The surface this nanobody covered was a patch of strands and loops, with hydrophobic side chains exposed among charged ones, on a CheW-like domain-containing protein from Nitrosomonas. Every structure and outcome here came from a computer prediction, and none from the bench.

Target sequence: MYAGWGYSLVLTAQSGQNIQKTSSTIPVLGITVNEERWLIPMRDIKEILLVPSITPVFLTQPWFLGVVNIRGIIYGVSDLNAYLNKEPVNINVKTRIFLLASYLGTGYALLAENMLGIRDLTEFTLQSDSKDQQPVVAAQYQDRQNRYWRMLNLPALMQLDSFLDVSR

Starting nanobody: QVQLQESGGGLVQAGGSLRLSCAASGRINSNYIFAWFRQTPGKEREFVAAIGLRVGTTLYADSVKGRLTISRGNAKNTVSLQMNVLKPDDTAVYYCAAEDAHGAGDFDYWGQGTQVTVSS

A model of the two together, with the target as the first chain:
């Protein structure tokens, strides 16, 4: 189902330049989930926003915070920490919501605990012997300071009835 | 590479209103978030309100909800803070701050501040 993408895909640089042969970046967003480090491929993210006013929806799971209207599209906002049975995110000016890319499904957004900024996945080393068996973990990586990171598997998350069915 | 200039501060009586403005220059794009913070001497800087430039989403500190309104200004790369029903406790230096929404939330750019004084 979900294959790992443990290393960079080399994108062809523009023709006519000295470096066109080996230019690549794979942008990923660093976040925390219950103080653990996670990565999200930027291709899975449509947009990152300040947390707007969220309209709660009656008879939904506690981790489903409600809905927001962004430029005419209704997004359901889910607290990733709470969904994973961790402490709910405290919303403040540093908190962000992430609108998921359209290929994953229209109208889905996540709230993440803390932002750690955009990183280049080519600076990470894939951990090919990872024992993490959670379906929402695509792969594990180690950064240059030997810290461990999990790659969030959004395609897999979007296949889980436990996530898609927000009713209580 | 981004400079912020606040304006609109001053002295006002309790119950009055002021409109603060923050103009940004330099390399600004629509991913930027602008925020107002305030600080009184001897106290920590306090978040007041924030707005994203692209969508116009807003966030307010609980202490100011219903009285202060942040909005995108009429001029490009300008934000405003409309301050109504001002109280002496609103007396502070008000700072405009900005960052790209993709950042770590530590706001990279700050203005010099504008004094707001609310007399009783």
């Amino acid at each position: 189902m979900y294959a790992g993408w443990g290393y960079s895909l080399v994108l062809t640089a523009q023709s006519g330049q000295n470096i066109q042969k080996t230019s690549s970046t794979i942008p990923v967003l660093g976040i925390t989930v219950n103080e653990e480090r996670w990565l999200i491929p930027m291709r899975d993210i449509k947009e990152i926003l300040l947390v707007p006013s969220i309209t709660p929806v009656f008879l939904t799971q506690p981790w489903f915070l409600g809905v927001v209207n962004i430029r005419g599209i209704i997004y359901g906002v889910s607290d990733l920490n709470a969904y994973l049975n961790k402490e709910p995110v405290n919303i403040n000016v540093k908190t962000r919501i992430f609108l998921l890319a359209s290929y994953l499904g229209t109208g889905y957004a996540l709230l993440a605990e803390n932002m750690l900024g955009i990183r280049d996945l080519t600076e990470f080393t894939l951990q090919s012997d990872s024992k993490d068996q959670q379906p929402v973990v695509a792969a594990q990586y180690q950064d240059r300071q030997n810290r461990y990171w999990r790659m969030l598997n959004l395609p897999a998350l979007m296949q889980l009835d436990s996530f898609l069915d927000v009713s209580r | 590479q981004v400079q912020l200039q606040e304006s609109g501060g001053g002295l006002v009586q309790a119950g009055g209103s002021l409109r603060l403005s923050c103009a940004a220059s330099g390399r600004i794009n629509s991913n930027y978030i602008f925020a107002w913070f305030r600080q009184t001497p001897g106290k920590e800087r306090e978040f007041v309100a924030a707005i994203g430039l692209r969508v116009g989403t807003t966030l307010y500190a609980d202490s100011v909800k219903g009285r202060l309104t942040i909005s995108r200004g009429n001029a490009k790369n300008t934000v405003s803070l409309q301050m109504n029903v001002l109280k002496p406790d609103d007396t502070a230096v008000y700072y405009c701050a900005a960052e790209d929404a993709h950042g770590a939330g530590d706001f990279d750019y700050w203005g010099q501040g504008t004094q707001v004084t609310v007399s009783s």

Numbering ran sequentially along each chain, not by an antibody scheme. All substitutions were in the binder, and each mutant was compared with its parent, the best design up to that point.

## Mutant 1: A101D

A101, in CDR3, only grazed target I48, R96 and M115. The binder bearing A101D was predicted to stick to the target less well than the parent. The aspartate still brushed I48 and R96 but formed no salt bridge. Binder T57 gained target L50, while I33 lost target R96 and L59 lost target N92. A carboxylate was probably an awkward fit beside the hydrophobic I48.

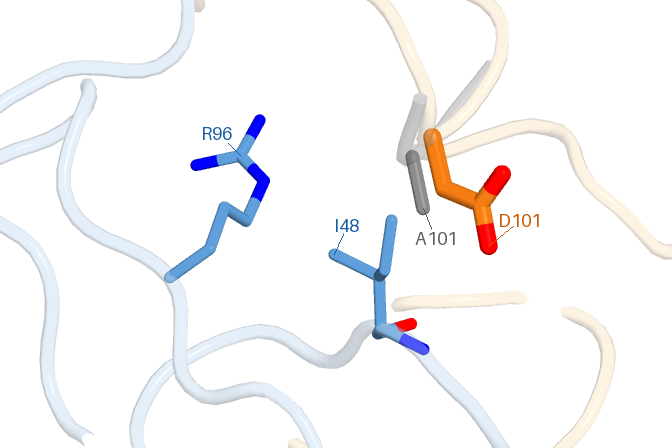
A101D near target I48 and R96, with the old side chain gray, the new one orange and target residues blue. Dashes in these pictures mark polar contacts in a single prediction; only those that persist from model to model count as bonds in the text.

## Mutant 2: I33K+R54K

I33, in CDR1, rested against target L50 and R96. R54, in CDR2, formed a salt bridge with target E47 but also lay near the like-charged R71. The double mutant was predicted to engage the target far less tightly than the parent, and it could not be placed reliably. A lysine facing a leucine and an arginine was a plausible culprit, though the substitutions were not separated.

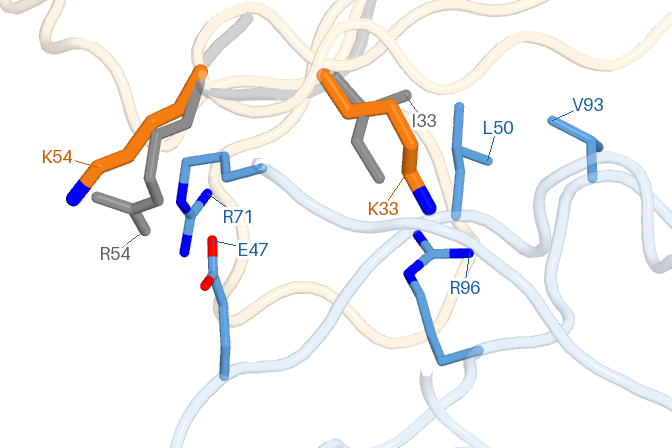
I33K+R54K overlaid on the parent's pose, with target E47, L50, R71, V93 and R96.

## Mutant 3: G105V

G105, in CDR3, made glancing contact with target K94. With G105V, the modelled binder held the target less avidly. The valine found no lasting partner, so it may have restricted the loop's backbone while giving nothing back.

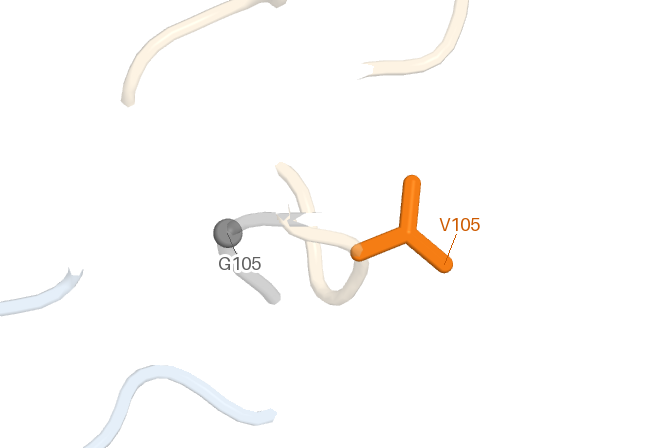
G105V, with the parent overlaid on the new pose and no target residue close enough to draw.

## Mutant 4: A101P

The parent's alanine sat lightly against target I48, R96 and M115. The computed binding call for A101P was a large loss. Proline still skimmed I48 and R96, and binder L59 lost target N92. Those small changes hardly explained the drop, but the rigid ring may have distorted CDR3.

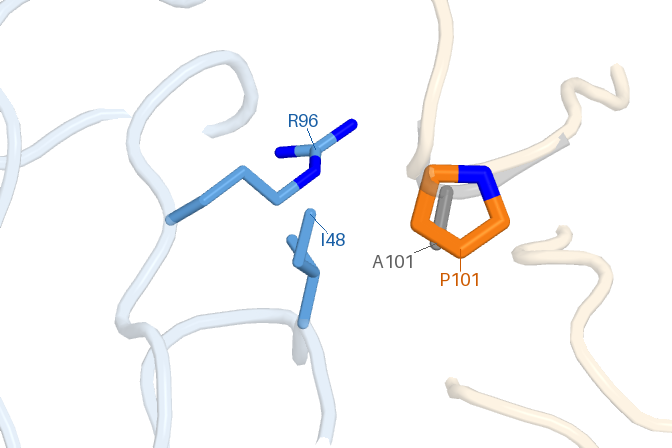
A101P beside target I48 and R96.

## Mutant 5: I33V+A101P

I33 leaned on target L50 and R96, and A101 lay at the edge of target I48, R96 and M115. Predicted affinity after I33V+A101P turned out much lower, with no trustworthy placement. Proline alone had already been costly, so this said little about the shorter valine.

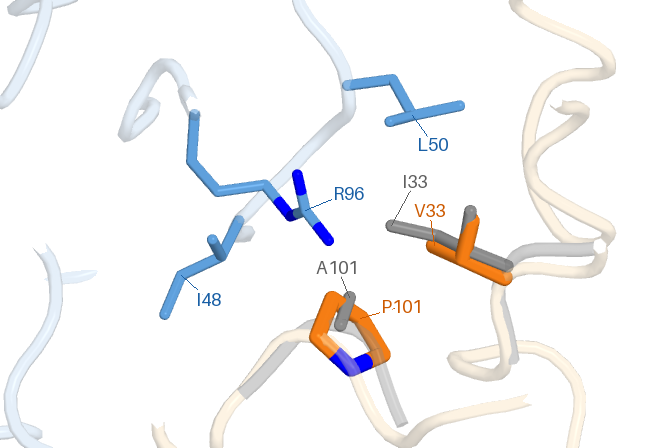
I33V+A101P with target I48, L50 and R96.

## Mutant 6: E99K

E99, in CDR3, formed a salt bridge with target R96. The sequence containing E99K was predicted to bind far more loosely, and no dependable complex emerged. The likely reason was that charge reversal turned attraction to R96 into repulsion.

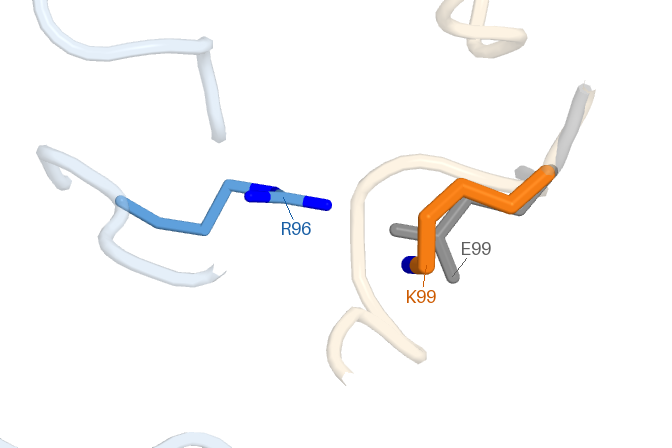
E99K overlaid on the parent's pose, with target R96.

## Mutant 7: G52F+L59N

In CDR2, G52 just reached target L50, while L59 lay against target N92 and V93. The binder bearing G52F+L59N was expected to stick far worse than the parent, and its position was uncertain. Phenylalanine may have been too bulky for the glycine's space, or asparagine too polar for V93. Either could have sufficed.

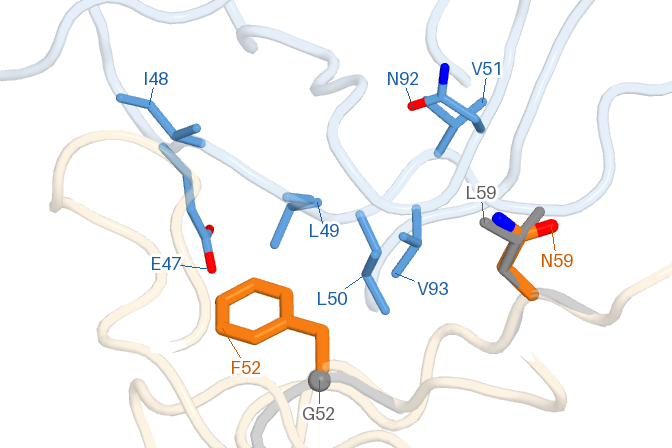
G52F+L59N overlaid on the parent's pose, with target E47 through V51, N92 and V93.

## Mutant 8: T58G

T58, in CDR2, had only a faint contact with target V51. The T58G binder was predicted to engage the target more tightly than the parent did. The glycine brushed target S53, binder R54 picked up target L49, and binder T57 lost target P52. With so little direct contact, the benefit perhaps came from letting CDR2 settle differently. This mutant became the parent.

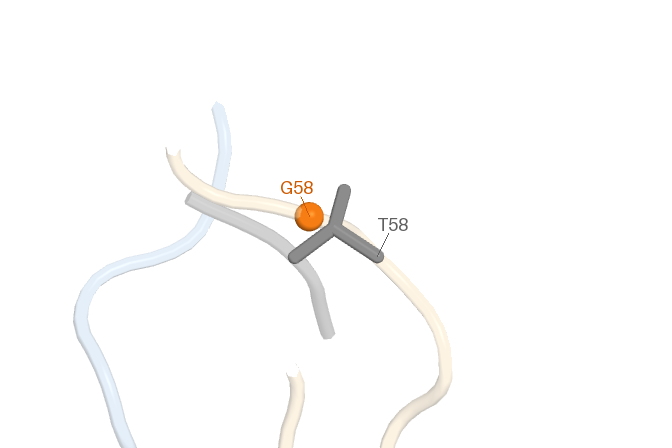
T58G, with no target residue close enough to draw.

## Mutant 9: R54N+G58L

R54 now touched target L49 as well as its salt bridge partner E47, and G58 skimmed target S53. With R54N+G58L, the binder was predicted to bind far less avidly, and it lacked a credible pose. Asparagine removed the charge pair and leucine took away the glycine's flexibility, but their effects could not be untangled.

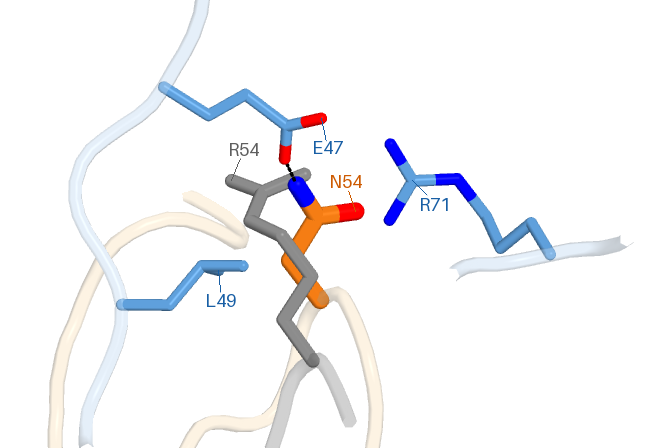
The R54N substitution with target E47, L49 and R71.

## Mutant 10: H102Y

H102, in CDR3, sat against target I48 and I118. The predicted binding call for H102Y was a gain. Tyrosine kept both contacts, reached target M42 and hydrogen bonded to the backbone of I48, although binder A101 loosened against I48. The larger ring probably covered this hydrophobic patch better while also satisfying a backbone polar group. H102Y was carried forward with T58G.

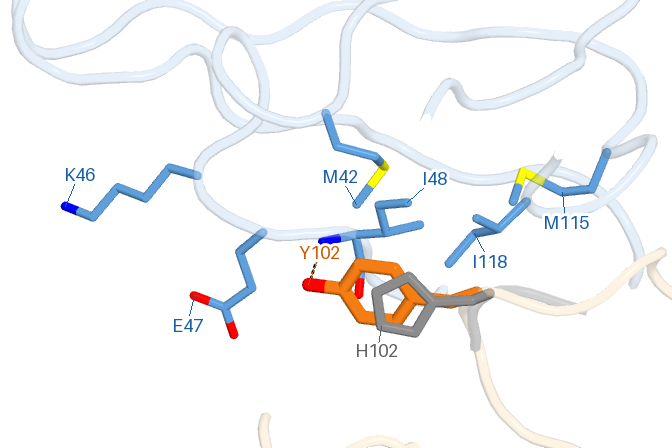
H102Y among target M42, K46, E47, I48, M115 and I118.

## Mutant 11: I33L

I33 was still nestled against target L50 and R96. Computed affinity following I33L came out lower. Leucine kept the same partners, but binder R54 lost target L49, L59 lost target L50, and A101 lost a backbone hydrogen bond to target R96. Moving the side chain's branch point seemed to shift the fit of the neighboring loops.

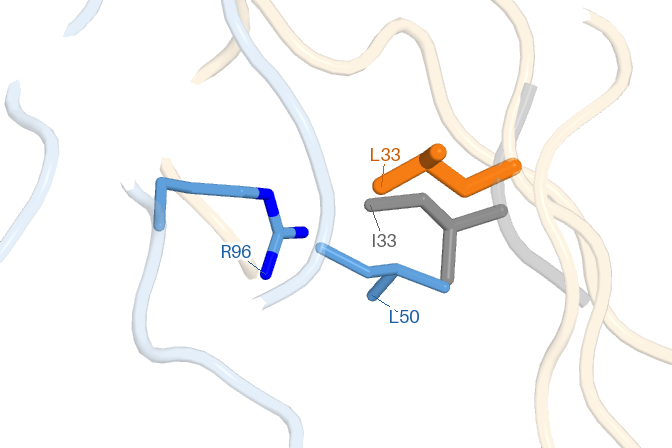
I33L against target L50 and R96.

## Mutant 12: A104R

A104, in CDR3, lay just within reach of target M115, L116 and G117. The sequence containing A104R was predicted to bind about as tightly as the parent. Arginine rested on L116 but gained no salt bridge, which suggested room for a large side chain and little use for its charge. The parent stayed.

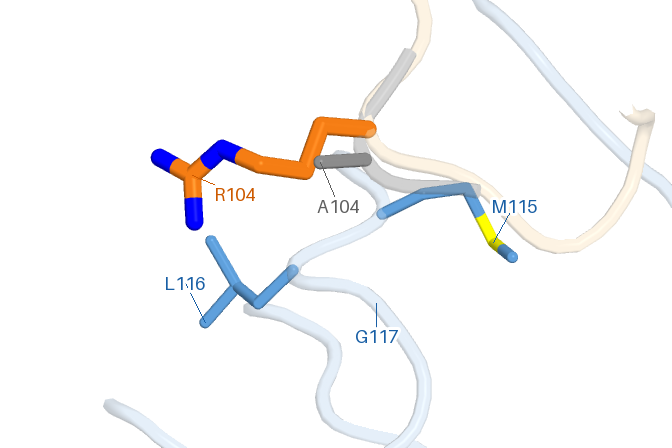
A104R beside target M115, L116 and G117.

## Mutant 13: Y102I+G103S

Y102 covered target M42, I48 and I118 and hydrogen bonded to the I48 backbone, while G103 grazed target M115 and G117. The binder bearing Y102I+G103S stuck less well than the parent in the prediction. Isoleucine retained only I118, and serine had no consistent contact. Losing the tyrosine's reach and hydrogen bond was the likeliest cause, though serine may have contributed.

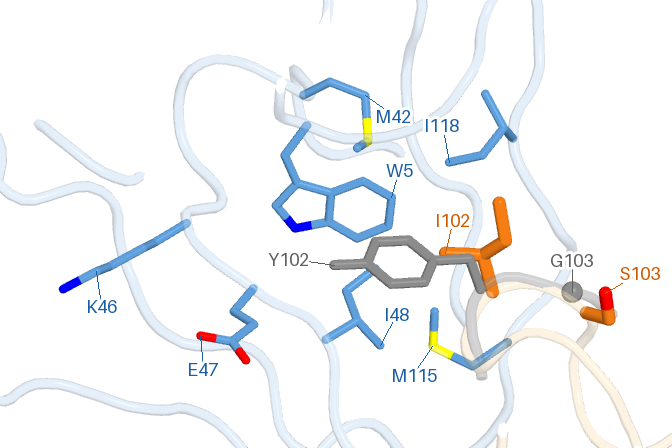
Y102I+G103S with target W5, M42, K46, E47, I48, M115 and I118.

## Mutant 14: I51D

I51, in CDR2, had marginal contact with target L50. The I51D binder was predicted to engage the target much less tightly than the parent. Aspartate brushed L50 too, and binder R54 lost its packing against target E47, which did not account for so large a drop. This isoleucine usually points into a nanobody's core, so a charge there may have unsettled the base of CDR2.

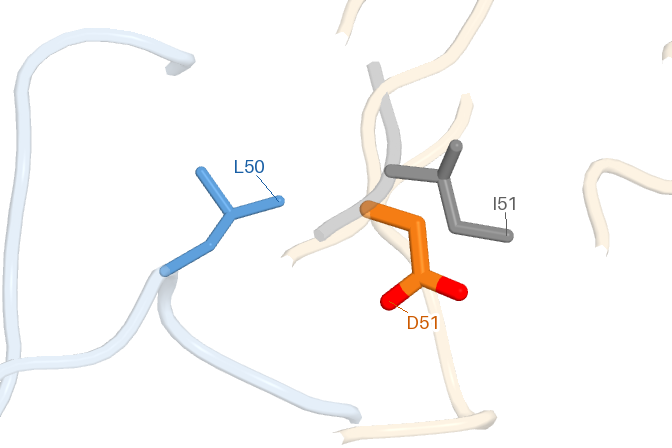
I51D near target L50.

## Mutant 15: R54V+A104I

R54 touched target L49 and paired with E47, but remained close to the positive R71. A104 skirted target M115, L116 and G117. With R54V+A104I, the binder was expected to bind more avidly.

V54 settled against L49 and R71, and I104 against L116. Binder V55 traded target L49 for P52, and L59 lost target L50. Binder T57 now contacted target S53 and hydrogen bonded to its backbone. Relief of the repulsion from R71 and added hydrophobic contact were both plausible causes, but this mutant alone could not divide the credit. It became the parent.

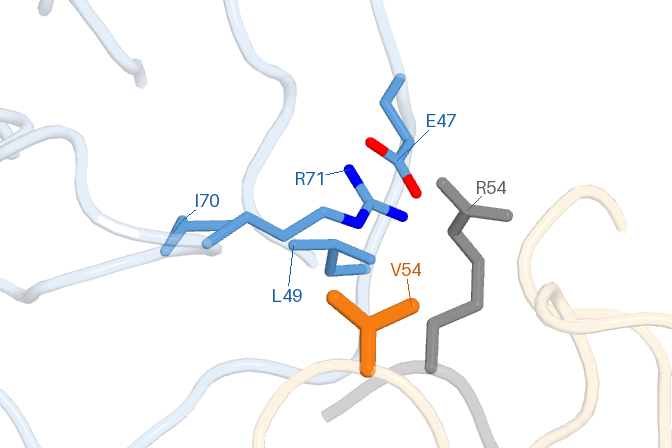
The R54V substitution with target E47, L49, I70 and R71.

## Mutant 16: I33L

In the new parent, I33 again lay against target L50 and R96. The computed binding call for I33L here was a large loss. Leucine kept those partners and binder L59 regained target L50, but Y102 lost its hydrogen bond to the backbone of target I48. In both backgrounds leucine cost a CDR3 hydrogen bond, suggesting that isoleucine's shape helped position that loop.

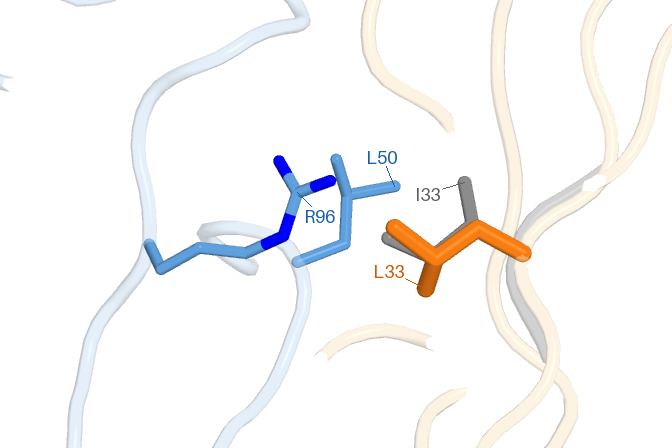
I33L in the updated parent, with target L50 and R96.

## Mutant 17: V54R

V54 sat against target L49 and R71, and V54R put the arginine back while leaving I104 in place. Predicted affinity turned out lower. The salt bridge to target E47 returned, along with the close approach to R71. Binder V55 moved from target P52 back to L49, and T57 lost its hydrogen bond to target S53. This isolated a benefit of valine, probably from avoiding the charge conflict and letting CDR2 seat better.

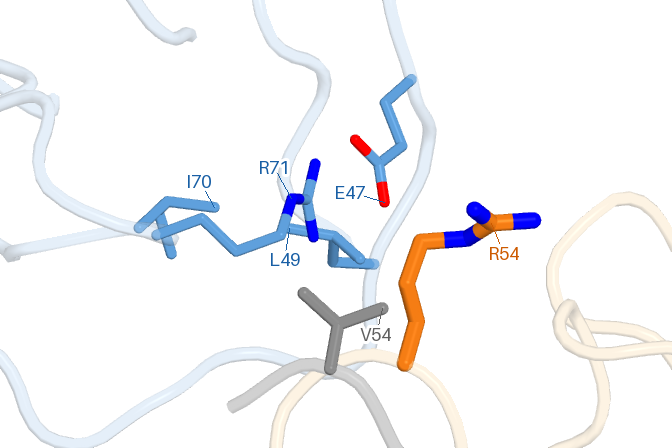
V54R among target E47, L49, I70 and R71.

## Mutant 18: G58K+L59R

G58 lightly touched target S53, and L59 rested on target N92 and V93. The sequence containing G58K+L59R was predicted to bind far more loosely, with no convincing docked arrangement. Lost flexibility at 58 or a charge against V93 could each have been responsible.

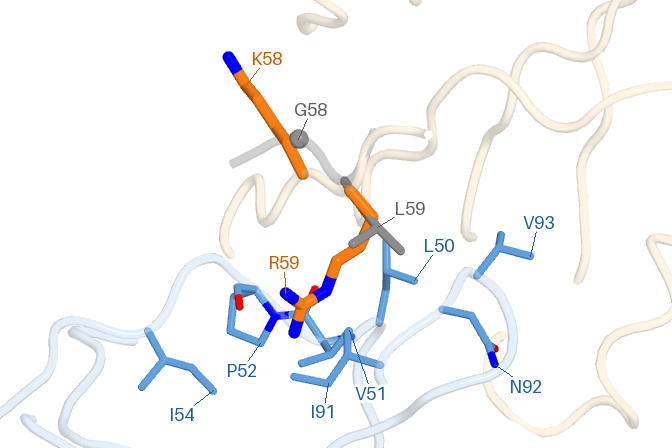
G58K+L59R overlaid on the parent's pose, with target L50, V51, P52, I54, I91, N92 and V93.

## What this target wanted

The best design overall was mutant 15, carrying R54V+T58G+H102Y+A104I. It was predicted to bind far better than the starting nanobody, and its interface was modelled with confidence.

Final sequence: QVQLQESGGGLVQAGGSLRLSCAASGRINSNYIFAWFRQTPGKEREFVAAIGLVVGTGLYADSVKGRLTISRGNAKNTVSLQMNVLKPDDTAVYYCAAEDAYGIGDFDYWGQGTQVTVSS

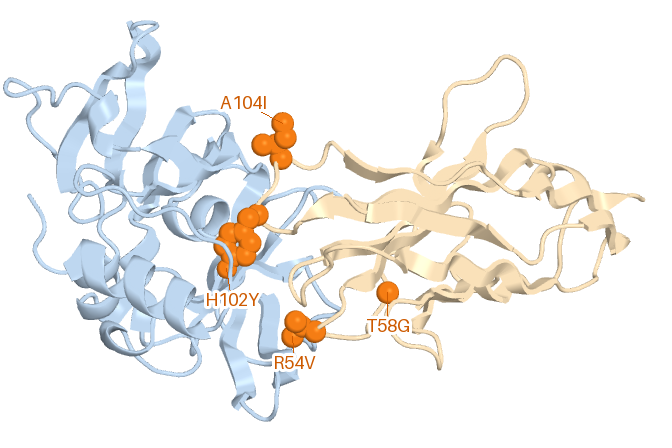
The final complex, with the target pale blue, the binder pale orange and side chains that differ from the start as orange spheres.

The predictions favored a mostly hydrophobic binder face with a few well-placed polar contacts. Around target R96, they favored an acidic partner at binder position 99, isoleucine rather than leucine at 33, which also covered target L50, and a small alanine at 101, which touched target I48 and L49 and made a backbone hydrogen bond to R96. At 102 they favored tyrosine, spanning target M42, I48 and I118 and hydrogen bonding to the I48 backbone. Position 104 accommodated larger side chains against target L116, though isoleucine's own contribution was never isolated.

In CDR2, the predictions favored valine over arginine at 54, against target L49 and R71, even at the price of a salt bridge, and glycine over threonine at 58. Binder V55 covered target P52 and I70, T57 bonded to the backbone of target S53, and F47, L59 and F107 gathered around target V93, although none of these binder residues was varied alone.

The predictions disfavored positive charge facing target R96 or R71, aspartate at binder 51 or 101, proline at 101 and valine at 105. Mutants with a bulky residue at 52 or a polar one at 59 also fared poorly, but each carried another substitution, so those warnings were less certain.